# Editing a nanobody against a Lactonifactor abasic site processing protein

The surface covered by this nanobody was made largely of loops, with a few strand residues among them. It included the target's amino terminus and mixed exposed aromatic rings with positively and negatively charged side chains. The target was an abasic site processing protein from Lactonifactor, or possibly one domain of it. All structures and binding effects described here were predicted by computation, and none was measured.

Target sequence: MCGRYYIDEDMVEEILKVVRYADRKLREWKGARDVYPNQAAPVVTGREEELCGEIFVWGFPGYQGKGVIFNARQESAYEKRMFRGSMEQRRCVIPVSSFYEWDRHKNKFTFTRDGDRVMYLAGCYNSFQGEERFVILTDEANACMKPVHDRMPLVLEREEIRDWVFSREKAAVIQKRKSLDLQRVSGYYQERLPLDVR

Starting nanobody: QVQLQESGGGLVQPGGSLRLSCAASGTISDFYLAGWYRQAPGKERELVASIFYDDITNYAESVEGRFTISRDNVKNTLYLQMNSLKPEDTAMYYCRDNLYDSWGQGTQVTVSS

Backbone model:
């Protein structure tokens, strides 16, 4: 389950290599940061047969507007009322530099792809009261992820972005292939507990 | 920023029960990745109970069967029900939202005859 990811300072530059158009909010995006649920972030969408960079908010509203639902299991997303329309017609891609996951003991790990500055995560989006929002699809964990957690984001190759966004049939093929390899960065992320204040 | 405040601690006799609450304010938190930690005098802070997005929970061996972690997403509150309390459970108890790396200020639990 992906609940936080990182965008480095060069992300807009990298997105512009992939998309035909970028909206003003994306072009004005600045700085490296962690992205949390309910925050705005860059996405890649399809508009009139071209890839576009946009800024959407991470997470669908929960029941009665409480909380956010920020992931969807790719195996069942077409069956769930909340995600069905988005999976059929509103697929998107979430570019990230790395993402985080926690094990059962709450140790935090960072995941990247070897040799890539940007990973592309599969997602879908919908509009809620005029606000565009997205969720990240999850997949069964591969060997790299299993020691940490039993789920991982559905990761795309750069060459799969157009297929994911524009073709329901080809997106289904991507959903059934083997999960892509990841690189786990050291577990030295154990945060020190707050020191006693005297 | 997520701000967390614990409540529900106090003095209790061995065998008694307490229910700790952790309220989130500031930024909305649903406690999708959260836990309760405790620190006894002279010891390191330890995880005693944790809860994940899919409601899977884990417990330290020393509290399993006696403590129960839960959350209420409507109230944005994390709970720890502590039953059959022992003197060894005496500690300052902290909630943590691991997703935001946020800690509460702590609430004292003291178990003594």
């Amino acid at each position: 389950m992906c609940g936080r990811y990182y965008i480095d300072e060069d992300m807009v530059e990298e997105i512009l290599k992939v998309v035909r158009y970028a909206d003003r909010k994306l072009r004005e995006w600045k700085g490296a940061r962690d992205v949390y649920p309910n925050q705005a972030a860059p996405v890649v969408t399809g508009r009139e047969e071209e890839l576009c960079g946009e800024i959407f908010v991470w997470g669908f509203p929960g029941y009665q507007g409480k909380g956010v639902i920020f992931n969807a299991r790719q195996e069942s997303a077409y069956e769930k009322r909340m995600f069905r329309g988005s999976m059929e017609q509103r697929r998107c891609v979430i570019p990230v530099s790395s993402f985080y996951e926690w094990d059962r003991h709450k140790n935090k790990f960072t995941f990247t792809r070897d040799g890539d500055r940007v990973m592309y995560l599969a997602g879908c989006y919908n509009s809620f009261q005029g606000e565009e929002r997205f969720v990240i699809l999850t997949d069964e964990a591969n060997a790299c992820m299993k020691p940490v957690h039993d789920r991982m984001p559905l990761v795309l190759e750069r060459e799969e972005i157009r297929d994911w966004v524009f073709s329901r049939e080809k997106a289904a093929v991507i959903q059934k292939r083997k999960s892509l390899d990841l690189q786990r960065v050291s577990g030295y992320y154990q945060e020190r507990l707050p020191l006693d204040v005297r | 920023q997520v701000q967390l405040q614990e409540s529900g601690g106090g003095l209790v006799q061995p065998g008694g029960s307490l229910r700790l609450s952790c309220a989130a304010s500031g930024t909305i938190s649903d406690f999708y990745l959260a836990g309760w930690y405790r620190q006894a005098p002279g010891k390191e802070r330890e995880l005693v109970a944790s809860i994940f997005y899919d409601d899977i929970t884990n417990y330290a061996e020393s509290v399993e069967g006696r403590f129960t972690i839960s959350r209420d997403n409507v109230k944005n509150t994390l709970y720890l029900q502590m039953n059959s309390l022992k003197p060894e459970d005496t500690a300052m108890y902290y909630c943590r939202d691991n997703l935001y790396d946020s800690w509460g200020q702590g609430t004292q639990v003291t178990v003594s005859s």

Residues are numbered sequentially along each chain, without an antibody numbering scheme.

At the start, the binder's CDR1 lay against target V68, F70, W102 and K106, while CDR2 reached M1, F70 and the stretch from D103 to K106. CDR3 met target G3, R4, Y36, P37 and W102 and formed salt bridges with R4, K108 and E191. Framework residues touched target H105 and L193. Each new design was built from, and compared with, the best so far, called the working design.

## D101E

Predicted affinity increased with D101E in CDR3. The aspartate had formed salt bridges with target R4 and K108, but it also sat near the like charge of target E191. Glutamate kept the bridges without that close approach, so its extra length probably let it reach the positive groups with less repulsion. Elsewhere, binder A34 and N98 gained hydrogen bonds to target K106, and binder V74 met target K66, while binder W103 left target L193. This became the working design.

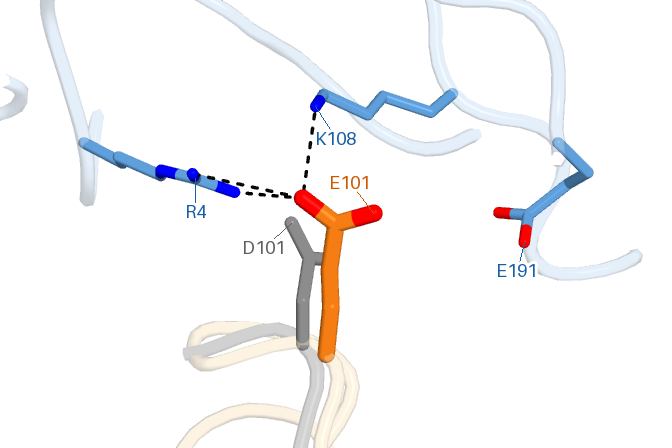
D101E beside target R4, K108 and E191, with the old side chain in gray, the new one in orange and target residues in blue. These views use one predicted model apiece and draw its polar contacts as dashes; only those that persist from model to model count as bonds in the text.

## L33F

The design with L33F in CDR1 was predicted to bind far worse. Leucine had packed against target W102 and K106, but the variant could not be placed reliably, leaving no new contacts to interpret. The larger ring may have been hard to accommodate among the neighbors it had in this design. Leucine stayed.

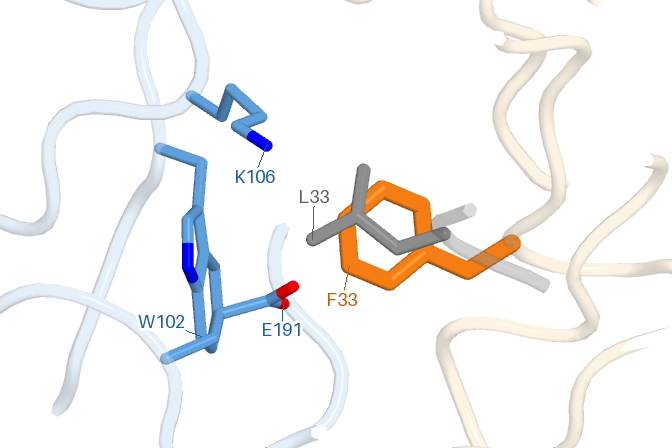
L33F with target W102, K106 and E191.

## N98W

N98W in CDR3 left predicted binding about the same. Asparagine had both hydrogen-bonded to target K106 and rested against it. Tryptophan gave up the bond but packed on K106 and W102. Binder S50 gained a hydrogen bond to K106, whereas binder L33 and A34 lost their contacts with it and binder L47 left target H105. Gains and losses apparently balanced, and the edit was not kept.

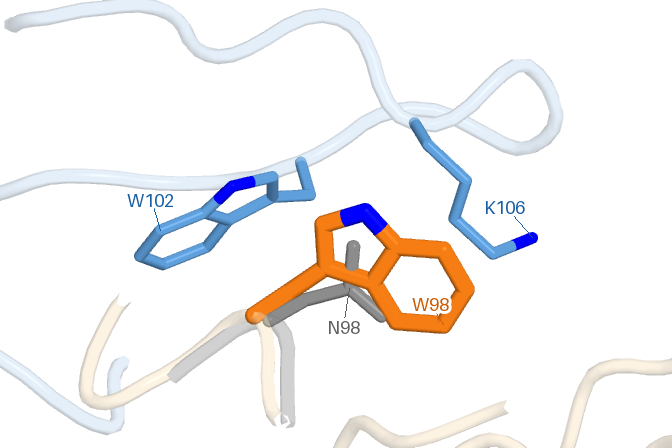
N98W with target W102 and K106.

## G35R

Predicted binding was much weaker with G35R in CDR1. Glycine had only grazed target K106, and the arginine variant had no dependable pose. A long, positive side chain may have lacked room or been repelled by the lysine, though neither explanation could be checked. Glycine was retained.

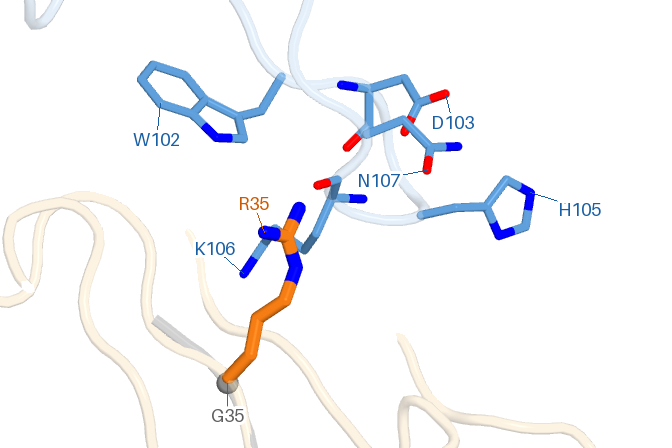
G35R laid onto the earlier design's pose, with target W102, D103, H105, K106 and N107.

## Y32F, I51P, Y53K and L99E

Together, Y32F, I51P, Y53K and L99E were expected to hurt binding greatly. Binder Y32 had packed on target V68 and F70 and hydrogen-bonded to the V68 backbone. In CDR2, I51 had hardly touched target K106, while Y53 lay on target M1, G3 and F70. Binder L99 had packed on target G3, P37 and W102, with its backbone bonded to R4.

No trustworthy pose emerged. The edits removed a hydroxyl, constrained the backbone and put charges on largely nonpolar contacts, so any of them could have contributed. All were discarded.

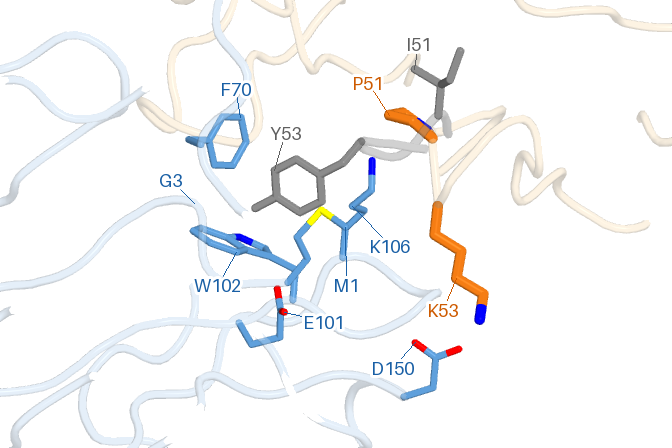
Y53K and I51P laid onto the earlier design's pose, with target M1, G3, F70, E101, W102, K106 and D150.

## Y100W

Y100W in CDR3 decreased predicted affinity. Both tyrosine and tryptophan packed on target Y36, but the binder's pose shifted. The larger ring found no new partner and may have disturbed the fit elsewhere. The working design kept tyrosine.

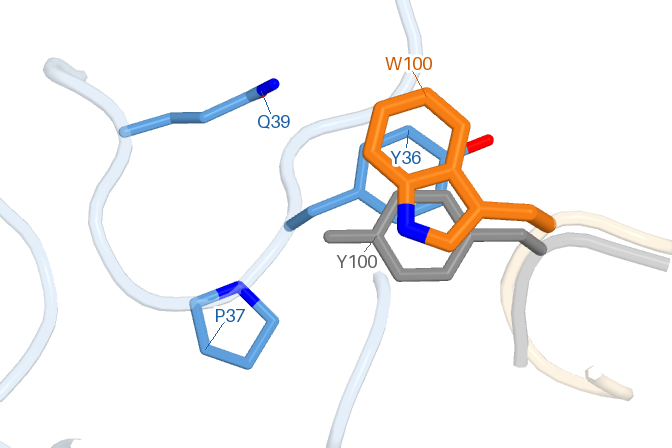
Y100W with target Y36, P37 and Q39.

## F52E

With F52E in CDR2, the nanobody was predicted to bind better. Phenylalanine had lain against target D103, R104 and K106. Glutamate instead formed a salt bridge with K106 and a hydrogen bond to target H149, suggesting that this polar, mostly basic patch suited a carboxylate better than a ring.

The pose also moved. Binder Y32 gained packing on target P37, binder Y53 left target G3, and binder A34 and N98 lost their hydrogen bonds to K106. The working design now carried F52E and D101E.

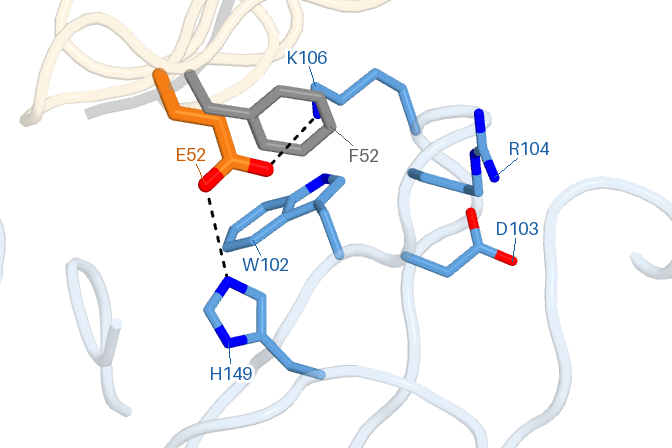
F52E with target W102, D103, R104, K106 and H149.

## L33V, Y53F, D54Q and Y100Q

Predicted affinity fell sharply with the combination of L33V, Y53F, D54Q and Y100Q. Valine at binder position 33 still packed on target W102 and K106. Phenylalanine at 53 kept target M1 and F70 but lost I69. Position 54 in CDR2 only brushed target R73 before and after, and glutamine at 100 still lay on target Y36. These modest contact changes did not explain so large a loss, and no single edit could be blamed. None was carried forward.

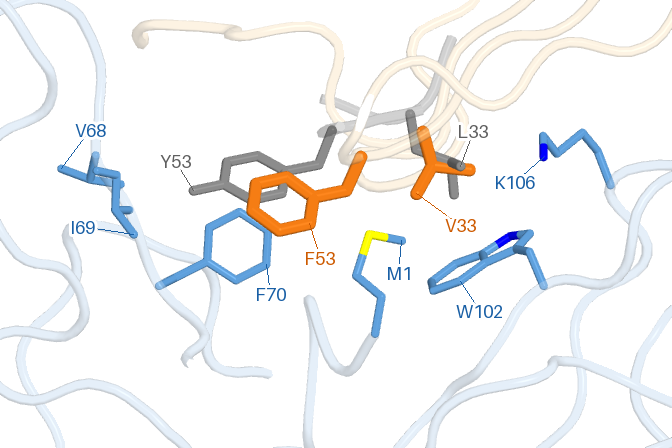
Y53F and L33V with target M1, V68, I69, F70, W102 and K106.

## Y32D, L33V, Y53S and L99F

The design combining Y32D, L33V, Y53S and L99F was predicted to bind much worse. It could not be positioned with confidence. Previously, binder Y32 had covered target P37 and F70 and bonded to the V68 backbone, L33 had met W102 and K106, and Y53 had met M1, I69 and F70. Binder L99 had nestled among target G3, Y36, P37 and W102. Replacing the tyrosines with small polar residues while reshaping the leucine sites plausibly disrupted much of this packing, though the individual effects were inseparable. The working design was unchanged.

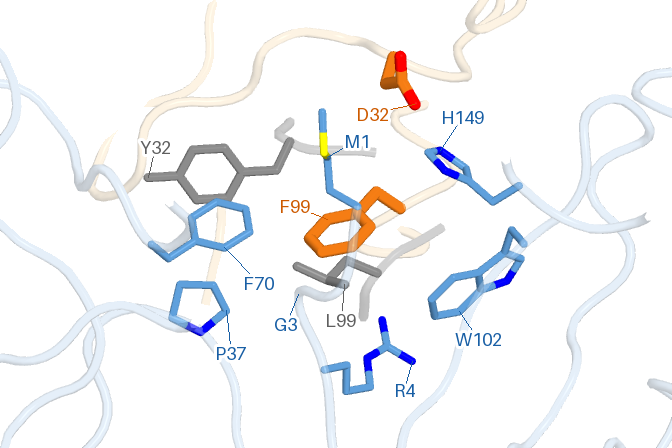
L99F and Y32D with target M1, G3, R4, P37, F70, W102 and H149.

## Y32S

On its own, Y32S in CDR1 was expected to hurt binding severely. Serine still touched target F70 but lost both the packing on P37 and the hydrogen bond to the V68 backbone. Binder D30 picked up a bond to that backbone, evidently without compensating. Serine has a hydroxyl, but probably lacked the reach and surface that tyrosine's ring supplied. Tyrosine stayed.

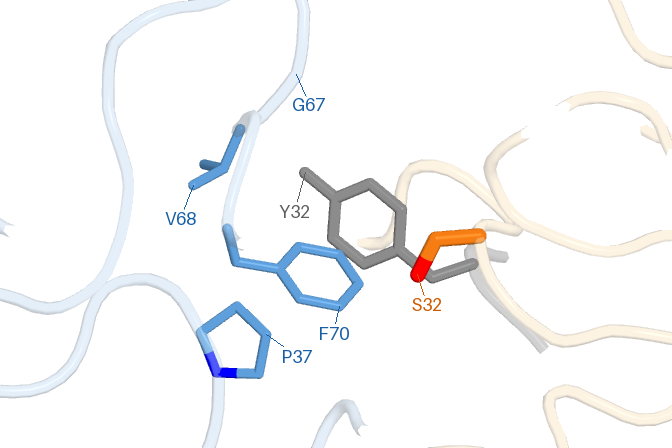
Y32S with target P37, G67, V68 and F70.

## Y100A

Predicted binding was weaker with Y100A. Where tyrosine had packed on target Y36, alanine scarcely reached it, and the neighboring binder E101 lost its packing on target K108. Position 100 seemed to need enough length to lie along Y36, although tryptophan had shown that bulk alone was insufficient. The edit was dropped.

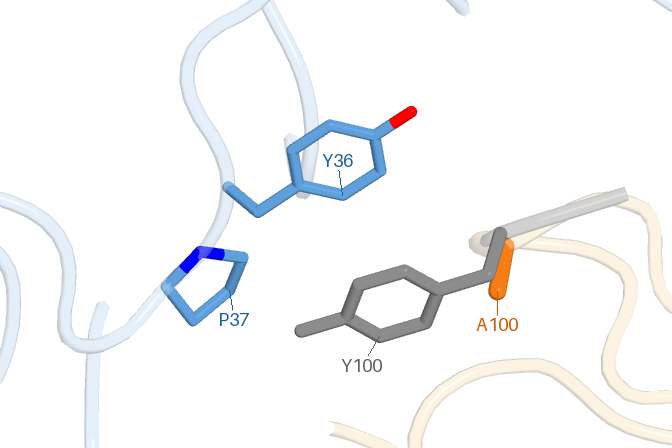
Y100A with target Y36 and P37.

## Y32M

Y32M brought a large decrease in predicted affinity. Methionine preserved the packing on target P37 and F70 and also lay against V68, but it made no hydrogen bond to the V68 backbone. Taken with the serine result, this suggested that the site needed a rigid ring and a well-placed hydroxyl together. Tyrosine was again retained.

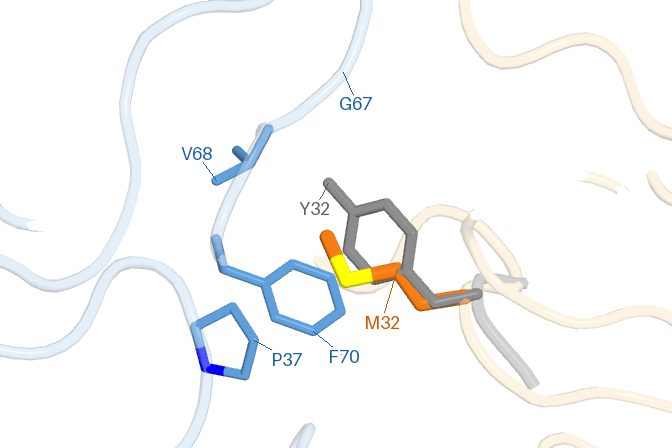
Y32M with target P37, G67, V68 and F70.

## L99Q

The nanobody carrying L99Q in CDR3 was predicted to bind far worse. Glutamine kept the backbone hydrogen bond to target R4 and the packing on P37, and it added a bond to the G3 backbone. However, it lost leucine's packing on target G3, Y36 and W102, and binder E101 no longer packed on target K108. A new polar bond was probably poor payment for the lost hydrophobic contact. Leucine remained.

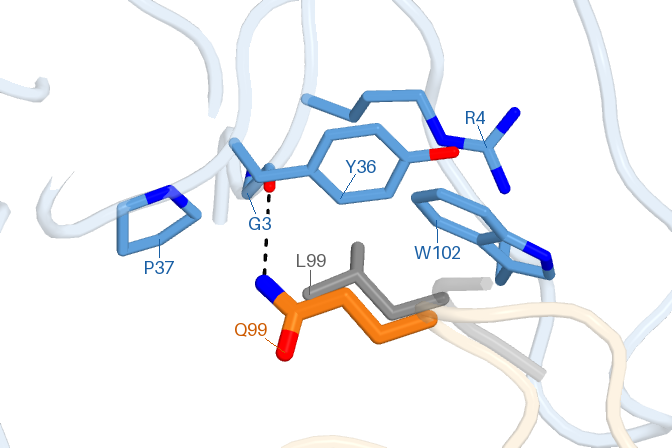
L99Q with target G3, R4, Y36, P37 and W102.

## I28N, L33F, N98F and Y100R

Predicted binding was stronger with I28N, L33F, N98F and Y100R together. In CDR1, I28 had made no steady target contact, whereas asparagine hydrogen-bonded to the backbone of target P37. The other positions kept their partners: F33 packed on target W102 and K106, F98 on K106, and R100 on Y36. Rings can lie along a lysine's hydrocarbon stem, and arginine can stack on a tyrosine.

In the framework, binder R45 gained packing and a hydrogen bond to the backbone at target E191, and binder Y94 reached target L193. Meanwhile, binder E52 lost its bonds to target K106 and H149, and binder L99 left P37.

No single edit could be credited. L33F had been strongly unfavorable in an earlier background, so its effect appeared to depend on its neighbors. This became the working design.

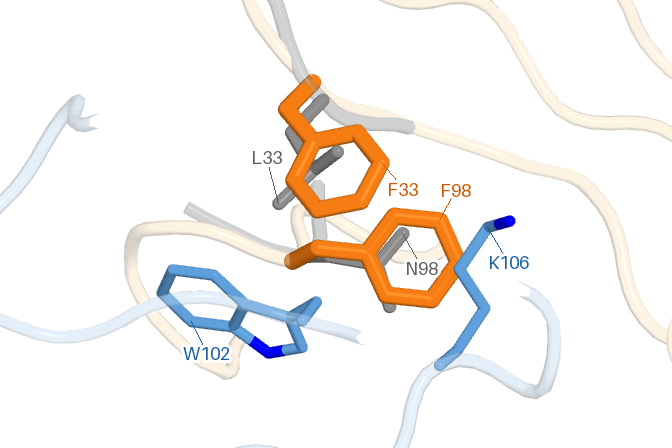
L33F and N98F with target W102 and K106.

## L99G

L99G was expected to hurt binding greatly. Leucine had packed on target G3 and W102, with its backbone bonded to R4, and the glycine variant had no reliable pose. Glycine could in principle make the same backbone bond, so lost packing and a more flexible loop were the likelier causes. The edit was not kept.

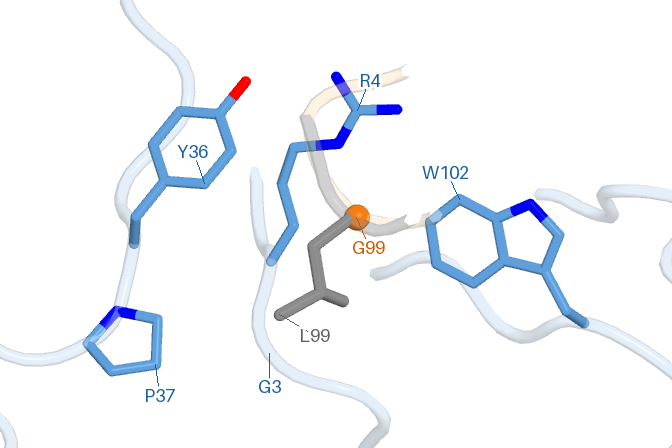
L99G with target G3, R4, Y36, P37 and W102.

## The final design

The best design carried I28N, L33F, F52E, N98F, Y100R and D101E. It was predicted to bind far better than the starting nanobody, with a confidently modelled interface.

Final nanobody: QVQLQESGGGLVQPGGSLRLSCAASGTNSDFYFAGWYRQAPGKERELVASIEYDDITNYAESVEGRFTISRDNVKNTLYLQMNSLKPEDTAMYYCRDFLRESWGQGTQVTVSS

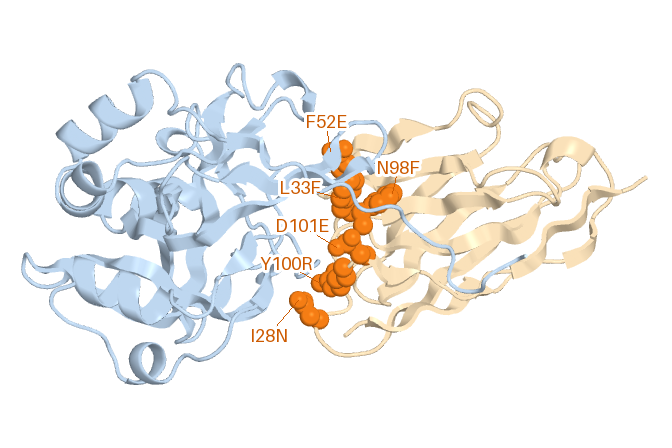
The whole final complex, with the target in pale blue, the binder in pale orange and side chains that differ from the start as orange spheres.

## What this target wants from a binder

The predictions most clearly favored keeping binder Y32 and L99. Position 32 needed tyrosine's ring against target P37 and F70, with its hydrogen bond to the V68 backbone. Position 99 needed a hydrophobic side chain, with leucine the best tried, against target G3 and W102. Binder Y53 packed on target M1 and F70, but was never changed alone.

Glutamate was favored at binder position 101, between target R4 and K108 and clear of E191. It also helped at 52, although its bonds there did not persist. Binder N28, F33, F98 and R100 were supported only as a set. Binder R96 bridged to target E191, and framework Q39, R45, Y94 and W103 covered parts of target E191 to P194, but these were not tested by edits.

The predictions argued against serine or methionine at binder position 32, glutamine or glycine at 99, arginine at 35, alanine or tryptophan at 100, and phenylalanine at 33 without its accompanying edits.